Biochemist: The target is an ANTAR domain-containing protein from Streptomyces: MQVAVHAHAVVDQAIGVVIAMGRLTPEQGWEVLRKVSQHTNIKLRTVAEHVVDFAPTQQLPAELHDELQRQLIHAARTPEPGRNTPQ

The starting antibody Fv, with each chain numbered sequentially, is: VH: QVQLVQSGAEVKKPGSSVKVSCKASGGTLNNYLVGWVRQAPGQGLEWVGSVDTLYGITNYARKFQGRVTITADKSSNIAYMELTSLRFEDTAVYYCARGRDDNDDSYSALELAALGVWGQGTTVTVSS VL: QSALTQPPSASGSPGQSVTISCTGTYNDPLEVAIVSWYQQHAGKVPKLMIFEVSKRPSGVPDRFSGSKSGNTASLTVSGLQAEDEADYYCSSLDLVQMRPVFGGGTKLTVL

Folding the sequences together gives this model.
């Protein structure tokens, strides 16, 4: 179970990084990460590991940087109900 | 209607440090990204870095990494930029800036692409 | 570093139109996907004129317009007036880095 728990933890951590980059909802952060994995054909866990490592190192492979940028642009321009609405 | 008022001009020696303040009045810095831009005499605009006042997360341009610290004090509505180990080429006007007011339903990373509110600038002169 | 190239100067006569370009380095449309334009009169603070390629903030006249094609963004100033004489900077946002980059600026002269 430790491997499965670790895999979910790194994906959840990566969602948090993506949320902060784009000021997104958790649902948007997941969608960005998922689409980056799909469009690059890189396993989700590998994408997540790179995104988490980016936070302290500021290093991201160019392919992942470019696709993440594309998905963040799309997410930031697509309004979501309740997103950034204080309640 | 929000105004950003910066601290006054500074004359510094090489190797010293400077800390510039940026206070919002008639509005808030809270839950905005606050950016810092400098302009050397006769030169263009150059990004220094930013702070996310909601999470306290900072991003610095690579050129300034290790020499700059950008902070925000939510209770006082003031952001700060401190630059250490000053060099002659650090002579510039330093601006603080914040995202526009007329998008008040939205909290977006695009704030840094729409810096609509600028401080008056703080001239920092590094001379011996 | 700066990935955006602007002409160092541009000029036009009153009533004419001038277009200022802002071109990325790598021939990639993502370089100008999120572009803003700032006007700066001599000795004054920058003013946001265009954001998100083509949107105008409140109070900016509609004779200022923005567009993009390929890896080049453009600011068009129509109906030139003397007060349009200023420096103009493009800026593009890298959301991953949360960092804008600025073009080198274009000095617009009204003849």
């Amino acid at each position: 179970m430790q491997v499965a728990v670790h895999a979910h933890a790194v994906v959840d951590q990566a969602i948090g990084v993506v949320i902060a980059m784009g000021r997104l909802t958790p649902e948007q952060g997941w969608e960005v990460l998922r689409k980056v994995s799909q469009h690059t054909n890189i396993k989700l866990r590998t994408v997540a590991e790179h995104v988490v490592d980016f936070a302290p190192t500021q290093q991201l492979p160019a392919e992942l940087h470019d696709e993440l940028q594309r998905q963040l642009i799309h997410a930031a321009r697509t309004p979501e109900p309740g997103r950034n609405t204080p309640q | 209607q929000v105004q950003l008022v910066q601290s006054g001009a500074e004359v510094k020696k090489p190797g010293s440090s400077v800390k510039v303040s940026c206070k919002a009045s008639g509005g808030t810095l809270n839950n905005y990204l606050v950016g810092w831009v400098r302009q050397a005499p006769g030169q263009g605009l150059e990004w220094v870095g930013s702070v996310d006042t909601l999470y306290g997360i900072t991003n610095y341009a690579r050129k300034f990494q290790g020499r700059v610290t950008i902070t925000a004090d939510k209770s006082s509505n003031i952001a700060y930029m401190e630059l250490t180990s000053l060099r002659f080429e650090d002579t510039a006007v330093y601006y603080c800036a914040r995202g526009r007011d007329d998008n008040d339903d939205s909290y977006s990373a695009l704030e840094l692409a729409a810096l609509g509110v600028w401080g008056q600038g703080t001239t920092v002169t590094v001379s011996s | 570093q700066s990935a955006l190239t602007q002409p160092p100067s541009a000029s036009g006569s009153p009533g004419q139109s001038v277009t200022i370009s802002c071109t990325g380095t790598y021939n990639d449309p993502l370089e100008v996907a999120i572009v803003s334009w700032y006007q700066q009169h001599a000795g004054k603070v920058p003013k946001l004129m265009i954001f998100e390629v083509s949107k105008r903030p409140s109070g900016v006249p509609d004779r200022f317009s923005g567009s993009k094609s390929g890896n080049t963004a453009s600011l068009t100033v129509s109906g030139l007036q003397a007060e349009d004489e200023a420096d103009y900077y493009c800026s593009s946002l890298d959301l991953v880095q949360m960092r804008p980059v600025f073009g080198g600026g274009t000095k617009l002269t009204v003849l």

Structural biologist: The structures and the effects on binding are all a model's predictions, presumably reasonable but not measured.

Biochemist: What do L95I and Q97F do in the third binding loop of VL, CDR-L3?

Structural biologist: VL Leu95 rests on target Leu72 and Ile73, its backbone hydrogen-bonded to target Gln69, and VL Gln97 lies against target Phe54. Predicted affinity is higher, so this design becomes the reference. Ile95 keeps those contacts and also leans on Gln69, while Phe97 covers both Phe54 and target His65. The pose shifts, and VL Met98 leaves target Met21. Better nonpolar coverage probably helps, though either mutation could be responsible.

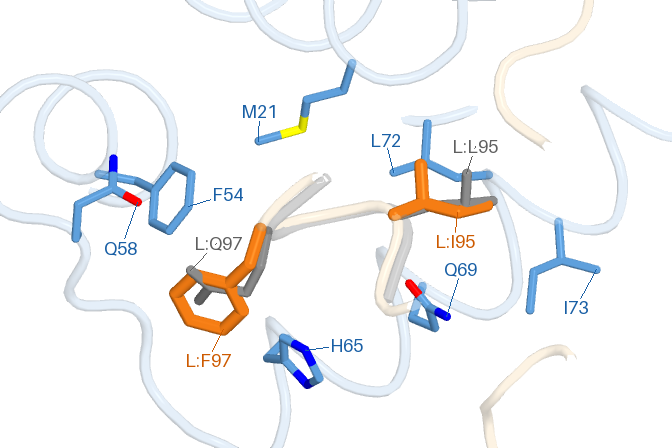
VL L95I and Q97F near target Phe54, His65, Gln69, Leu72 and Ile73, with old side chains gray, new ones orange and target residues blue. Throughout, dashed lines are the polar contacts of just the one model drawn; the discussion ignores those that don't recur across predictions.

Biochemist: How about VH D52T with VL D94E?

Structural biologist: VH Asp52, in CDR-H2, forms a salt bridge with target Arg23, and VL Asp94 hydrogen-bonds to and lies against target His65. Computed binding goes down sharply. Thr52 has no lasting contact, Glu94 retains only the hydrogen bond, and VL Val32 loses target Gln69 as the binder moves. Removing the charge that pairs with Arg23 is one plausible cost.

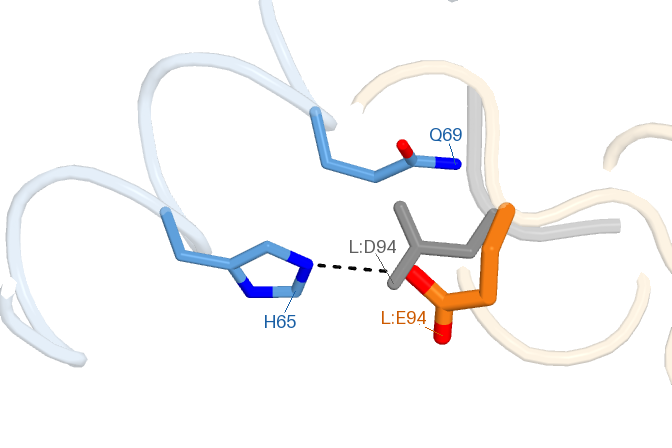
VL D94E with target His65 and Gln69.

Biochemist: And VH A109V with VL I34V?

Structural biologist: VH Ala109, in CDR-H3, sits on target Gly22, and VL Ile34, in CDR-L1, touches target Ile73. The pair is predicted to be beneficial and joins the first two mutations in the reference. Both valines keep the same partners in a shifted pose, so the contacts don't explain the gain. Perhaps valine better fills the room beside a glycine, which has no side chain.

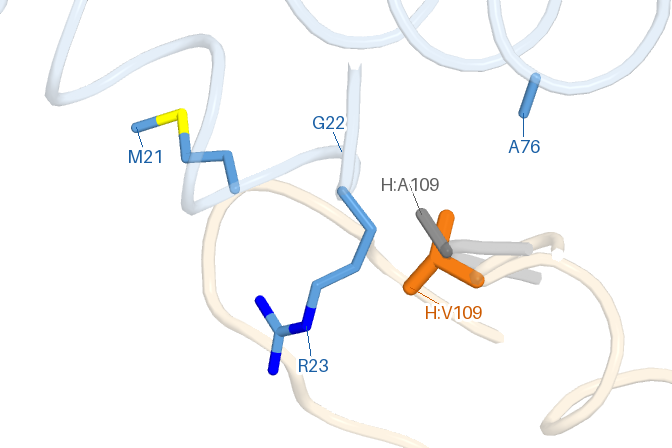
VH A109V with target Met21, Gly22, Arg23 and Ala76.

Biochemist: What happens with Y107P and L112I in VH?

Structural biologist: VH Tyr107 lies along target Arg23, while VH Leu112 has no consistent partner. The design is disfavored by the calculation. Pro107 only grazes Arg23, although Ile112 and VH Asn31 and Leu54 now reach it. Those additions may not replace a broad aromatic face against arginine, and proline also constrains the loop.

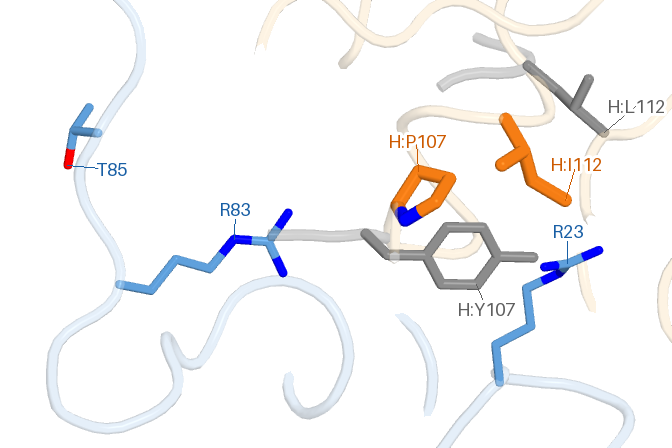
VH Y107P and L112I with target Arg23, Arg83 and Thr85.

Biochemist: Next, VH S108T and VL F97L?

Structural biologist: VH Ser108 hydrogen-bonds to the backbone of target Ala76, and VL Phe97 spans target Phe54 and His65. Predicted affinity is lower. Thr108 touches Ala76 without that bond, Leu97 reaches only Phe54, and VH Tyr55 replaces Tyr107 against target Arg23. The missing bond or the missing ring could account for it.

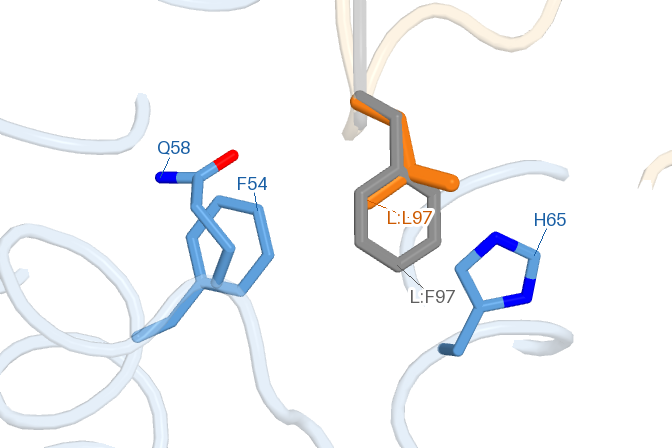
VL F97L with target Phe54, Gln58 and His65.

Biochemist: What about VH D105K with VL I95S?

Structural biologist: VH Asp105 just brushes target Gln87, whereas VL Ile95 nestles against target Leu72 and Ile73. This is predicted to be severely damaging, and the model finds no reliable placement for the binder. I suspect serine is too small and polar for that hydrophobic patch, but the charge reversal may contribute.

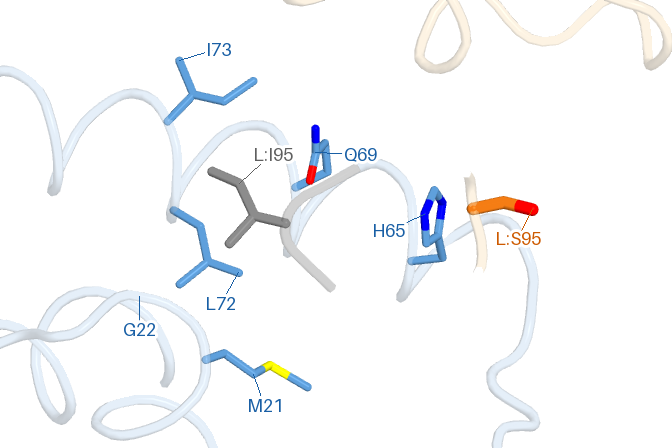
VL I95S laid onto the reference pose, with target Gln69, Leu72 and Ile73.

Biochemist: Suppose VH L54Y comes with VL I95M.

Structural biologist: VH Leu54 makes no regular contact, and VL Ile95 has its patch on the target helix. Computed binding goes down a long way. Tyr54 reaches target Pro86, and Met95 keeps isoleucine's partners, but the pose changes and VL Val32 leaves target Asp66. The contacts explain little; a compact, branched side chain may seat better at 95 than a long, flexible one.

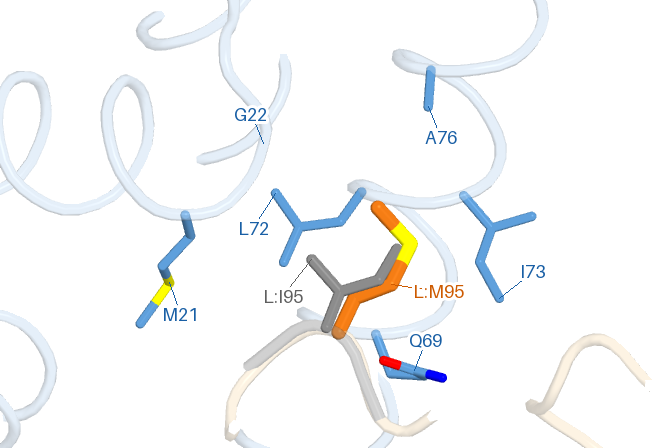
VL I95M with target Gln69, Leu72, Ile73 and Ala76.

Biochemist: How do VH Y107D and VL F97Q fare?

Structural biologist: These replace the rings lying on target Arg23 and on target Phe54 and His65, respectively. The combination is strongly disfavored by the calculation. Asp107 finds no stable partner despite its charge, and the restored Gln97 touches only Phe54. The binder shifts, taking VL Val32 off target Asp66 and Gln69. Both sites seem to prefer aromatic surface, though their effects can't be separated.

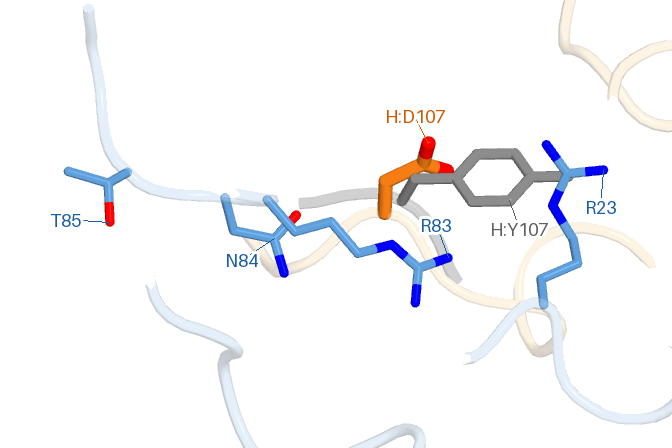
VH Y107D with target Arg23, Arg83, Asn84 and Thr85.

Biochemist: And VH S108L with VL I95Q?

Structural biologist: VH Ser108 bonds to the backbone of target Ala76, and VL Ile95 covers target Leu72 and Ile73. Predicted affinity is much lower, and no trustworthy pose emerges. Leucine has no hydroxyl for that bond, and glutamine brings a polar amide to a greasy surface, so either could be at fault.

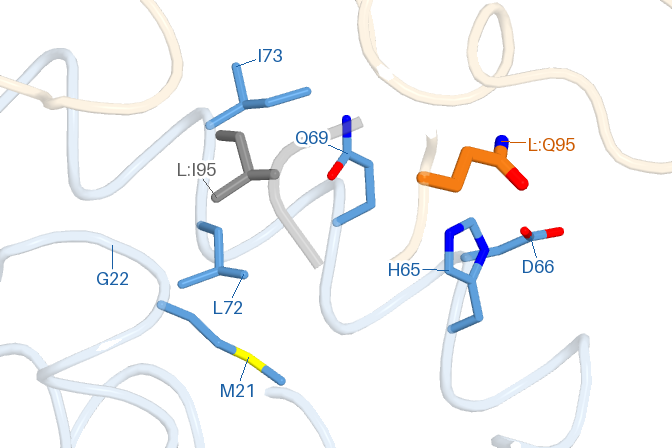
VL I95Q laid onto the reference pose, with target Gln69, Leu72 and Ile73.

Biochemist: What comes of VH L110F and VL V96L?

Structural biologist: VH Leu110 touches target Ala76, and VL Val96 fits among target Phe54, His65, Leu68 and Gln69. The design is predicted to be highly deleterious. Phe110 adds target Ile73, while Leu96 trades Gln69 for target Met21. The pose moves, and VH Tyr107 loses target Arg23. Extra bulk probably displaces the binder from a snug fit.

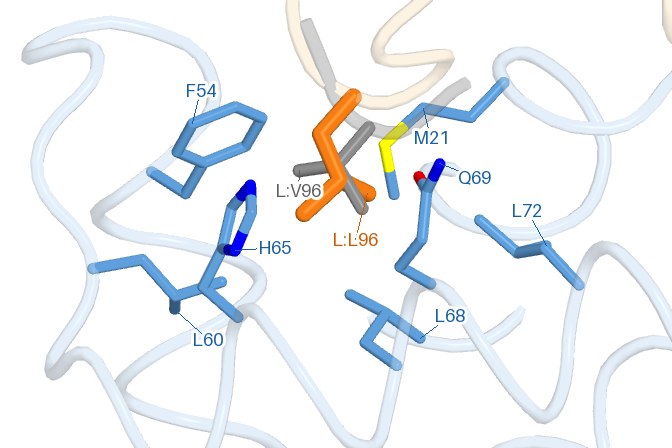
VL V96L with target Met21, Phe54, His65, Leu68 and Gln69.

Biochemist: What about D105R and V109T in VH?

Structural biologist: VH Asp105 skims target Gln87, and VH Val109 rests on target Gly22. Computed binding goes down. Arg105 hardly reaches target Asn84, while Thr109 stays on Gly22 and hydrogen-bonds to the backbone of target Met21. VH Tyr107 swaps its packing on target Arg23 for a backbone hydrogen bond. The new bonds may not repay that loss and the cost of stripping water from a hydroxyl.

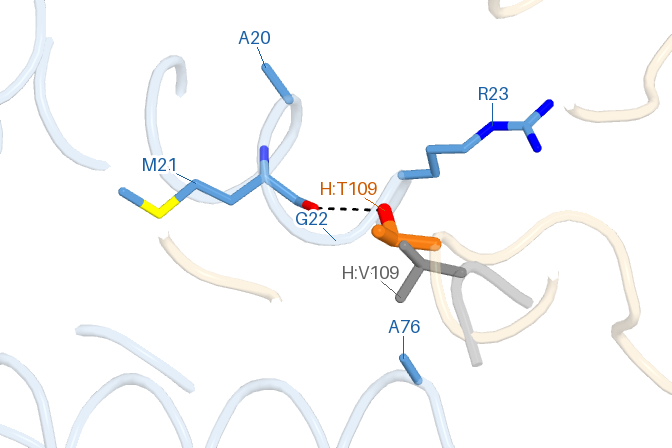
VH V109T with target Met21, Gly22 and Arg23.

Biochemist: And VH D105H with VL E52Q?

Structural biologist: VH Asp105 is marginal, but VL Glu52, in CDR-L2, lies against target Arg77 and forms a salt bridge with it. The pair is predicted to be neutral, so the reference stays. Gln52 keeps the packing and hydrogen-bonds to Arg77, His105 also meets Arg77, and VH Glu111 gains a salt bridge to target Arg23. The original bridge looks replaceable, at least with these compensations.

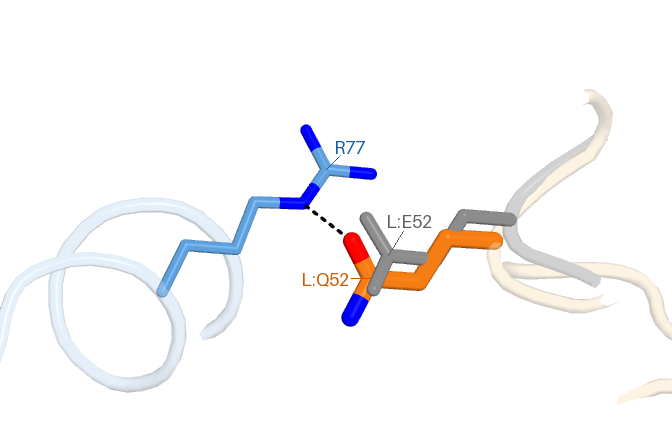
VL E52Q with target Arg77.

Biochemist: What do D94V and V96I do in VL?

Structural biologist: VL Asp94 hydrogen-bonds to target His65, and VL Val96 occupies the hollow beside it. Predicted affinity is far lower. Val94 cannot make that side-chain bond and scarcely meets the target. Ile96, like leucine earlier, gains target Met21 and loses Gln69, and VL Val32 leaves target Arg70. The lost bond and overfilling are both plausible causes.

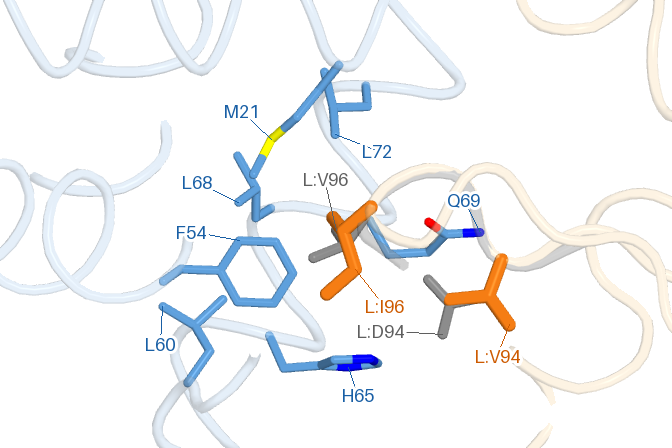
VL V96I and D94V with target Met21, Phe54, His65, Leu68 and Gln69.

Biochemist: How about VH Y107D paired with VL V96T?

Structural biologist: VH Tyr107 covers target Arg23, and VL Val96 contacts nonpolar target Phe54 and Leu68. The calculation disfavors this heavily and cannot settle on a pose. Threonine matches valine's shape, but its hydroxyl may suit those neighbors poorly. Y107D also appeared in an earlier large drop, so threonine can't be singled out.

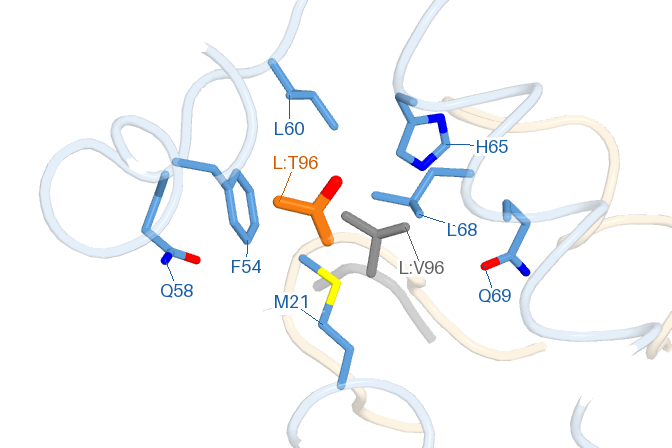
VL V96T laid onto the reference pose, with target Phe54, His65, Leu68 and Gln69.

Biochemist: Then E52D and I95Y in VL?

Structural biologist: VL Glu52 pairs with target Arg77, and VL Ile95 sits on target Leu72 and Ile73. These are predicted to be very damaging, with no dependable pose. Tyrosine is probably too large for the site, and the shorter aspartate may fall short of Arg77.

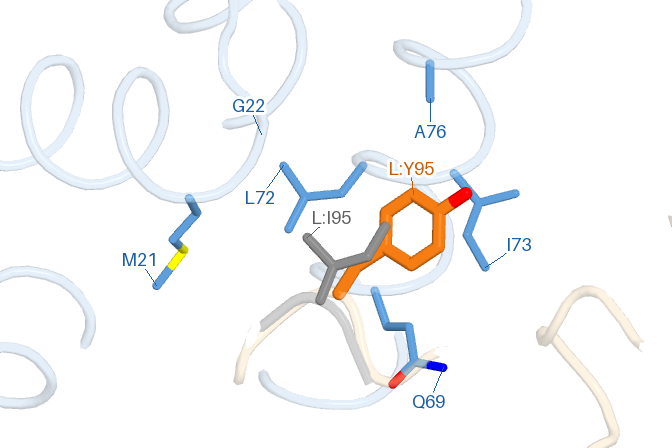
VL I95Y with target Gln69, Leu72, Ile73 and Ala76.

Biochemist: What happens with D52E and Y107I in VH?

Structural biologist: Both original residues engage target Arg23, VH Asp52 by a salt bridge and VH Tyr107 by packing. Computed binding goes down steeply. Glu52 touches Arg23 without the bridge, Ile107 contacts Arg23 and target Arg83, and VL Val32 loses its backbone bond to target Gln69. With threonine also missing the bridge, it seems to need aspartate's length as well as its charge.

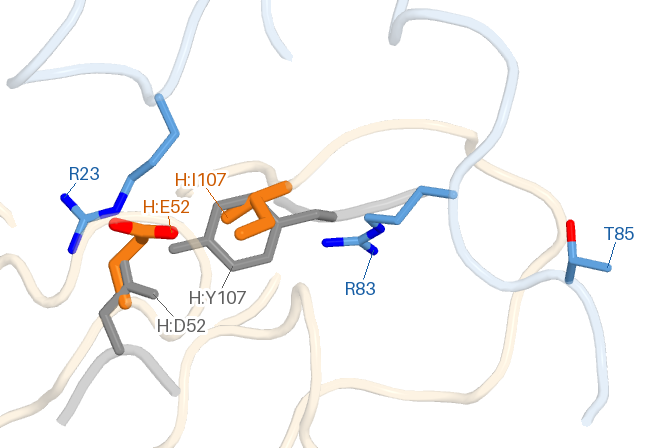
VH Y107I and D52E with target Arg23, Arg83 and Thr85.

Biochemist: And V32N with I95L in VL?

Structural biologist: VL Val32, in CDR-L1, lies across target Asp66, Gln69 and Arg70, with a backbone bond to Gln69, and VL Ile95 covers target Leu72 and Ile73. The design is predicted to be strongly deleterious. Asn32 keeps only the backbone bond, while the restored Leu95 matches isoleucine's contacts. That suggests valine's packing matters, although the reversion may cost something too.

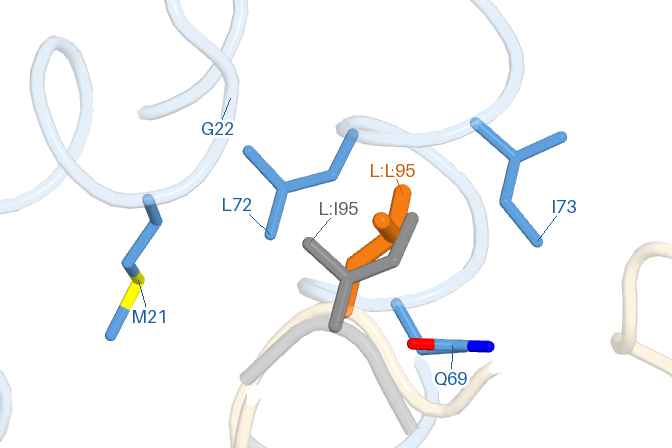
VL I95L with target Gln69, Leu72 and Ile73.

Biochemist: What about VH V109H with VL V32M?

Structural biologist: VH Val109 sits on target Gly22, and VL Val32 on target Asp66, Gln69 and Arg70. Predicted affinity is much lower, and the binder's position becomes uncertain. Both replacements are larger and may crowd places where the chains approach closely.

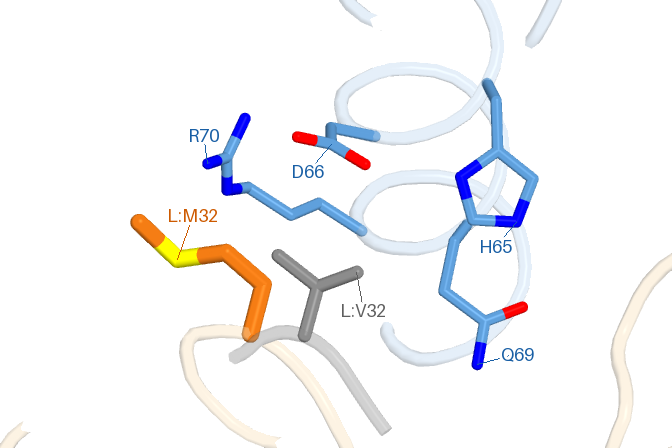
VL V32M laid onto the reference pose, with target Asp66, Gln69 and Arg70.

Biochemist: Which design comes out best overall?

Structural biologist: The reference carrying VH A109V and VL I34V, L95I and Q97F. Its predicted affinity is far higher than the starting design's, and its interface is modelled with confidence: VH: QVQLVQSGAEVKKPGSSVKVSCKASGGTLNNYLVGWVRQAPGQGLEWVGSVDTLYGITNYARKFQGRVTITADKSSNIAYMELTSLRFEDTAVYYCARGRDDNDDSYSVLELAALGVWGQGTTVTVSS VL: QSALTQPPSASGSPGQSVTISCTGTYNDPLEVAVVSWYQQHAGKVPKLMIFEVSKRPSGVPDRFSGSKSGNTASLTVSGLQAEDEADYYCSSLDIVFMRPVFGGGTKLTVL

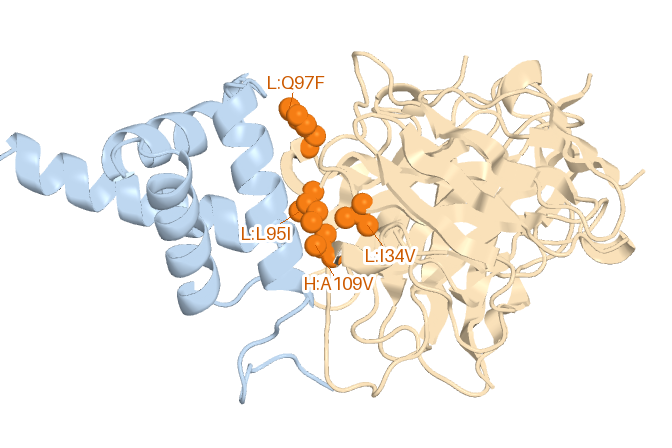
The whole final complex, with the target pale blue, the binder pale orange and side chains that differ from the start as orange spheres.

Biochemist: So what does this target want from a binder?

Structural biologist: The predictions favor compact, branched, nonpolar side chains along the target helix from His65 to Ile73: isoleucine at VL 95 and valines at VL 32, 34 and 96. The backbones of VL 32, 93 and 95 hydrogen-bond to target Gln69. Beside them, VL Phe97 covers target Phe54 and His65, and VL Asp94 bonds to His65.

In VH, they favor Asp52 and aromatic Tyr107 against target Arg23, valine at 109 over target Gly22, and Ser108 and Leu110 at target Ala76. VL 52, facing target Arg77, appears to accept glutamate or glutamine.

They argue against polar or bulkier side chains at VL 32, 95 and 96 and VH 109, losing either aromatic ring, and breaking the VH Asp52 salt bridge. Since the mutations all come in pairs, each single-position preference remains an inference.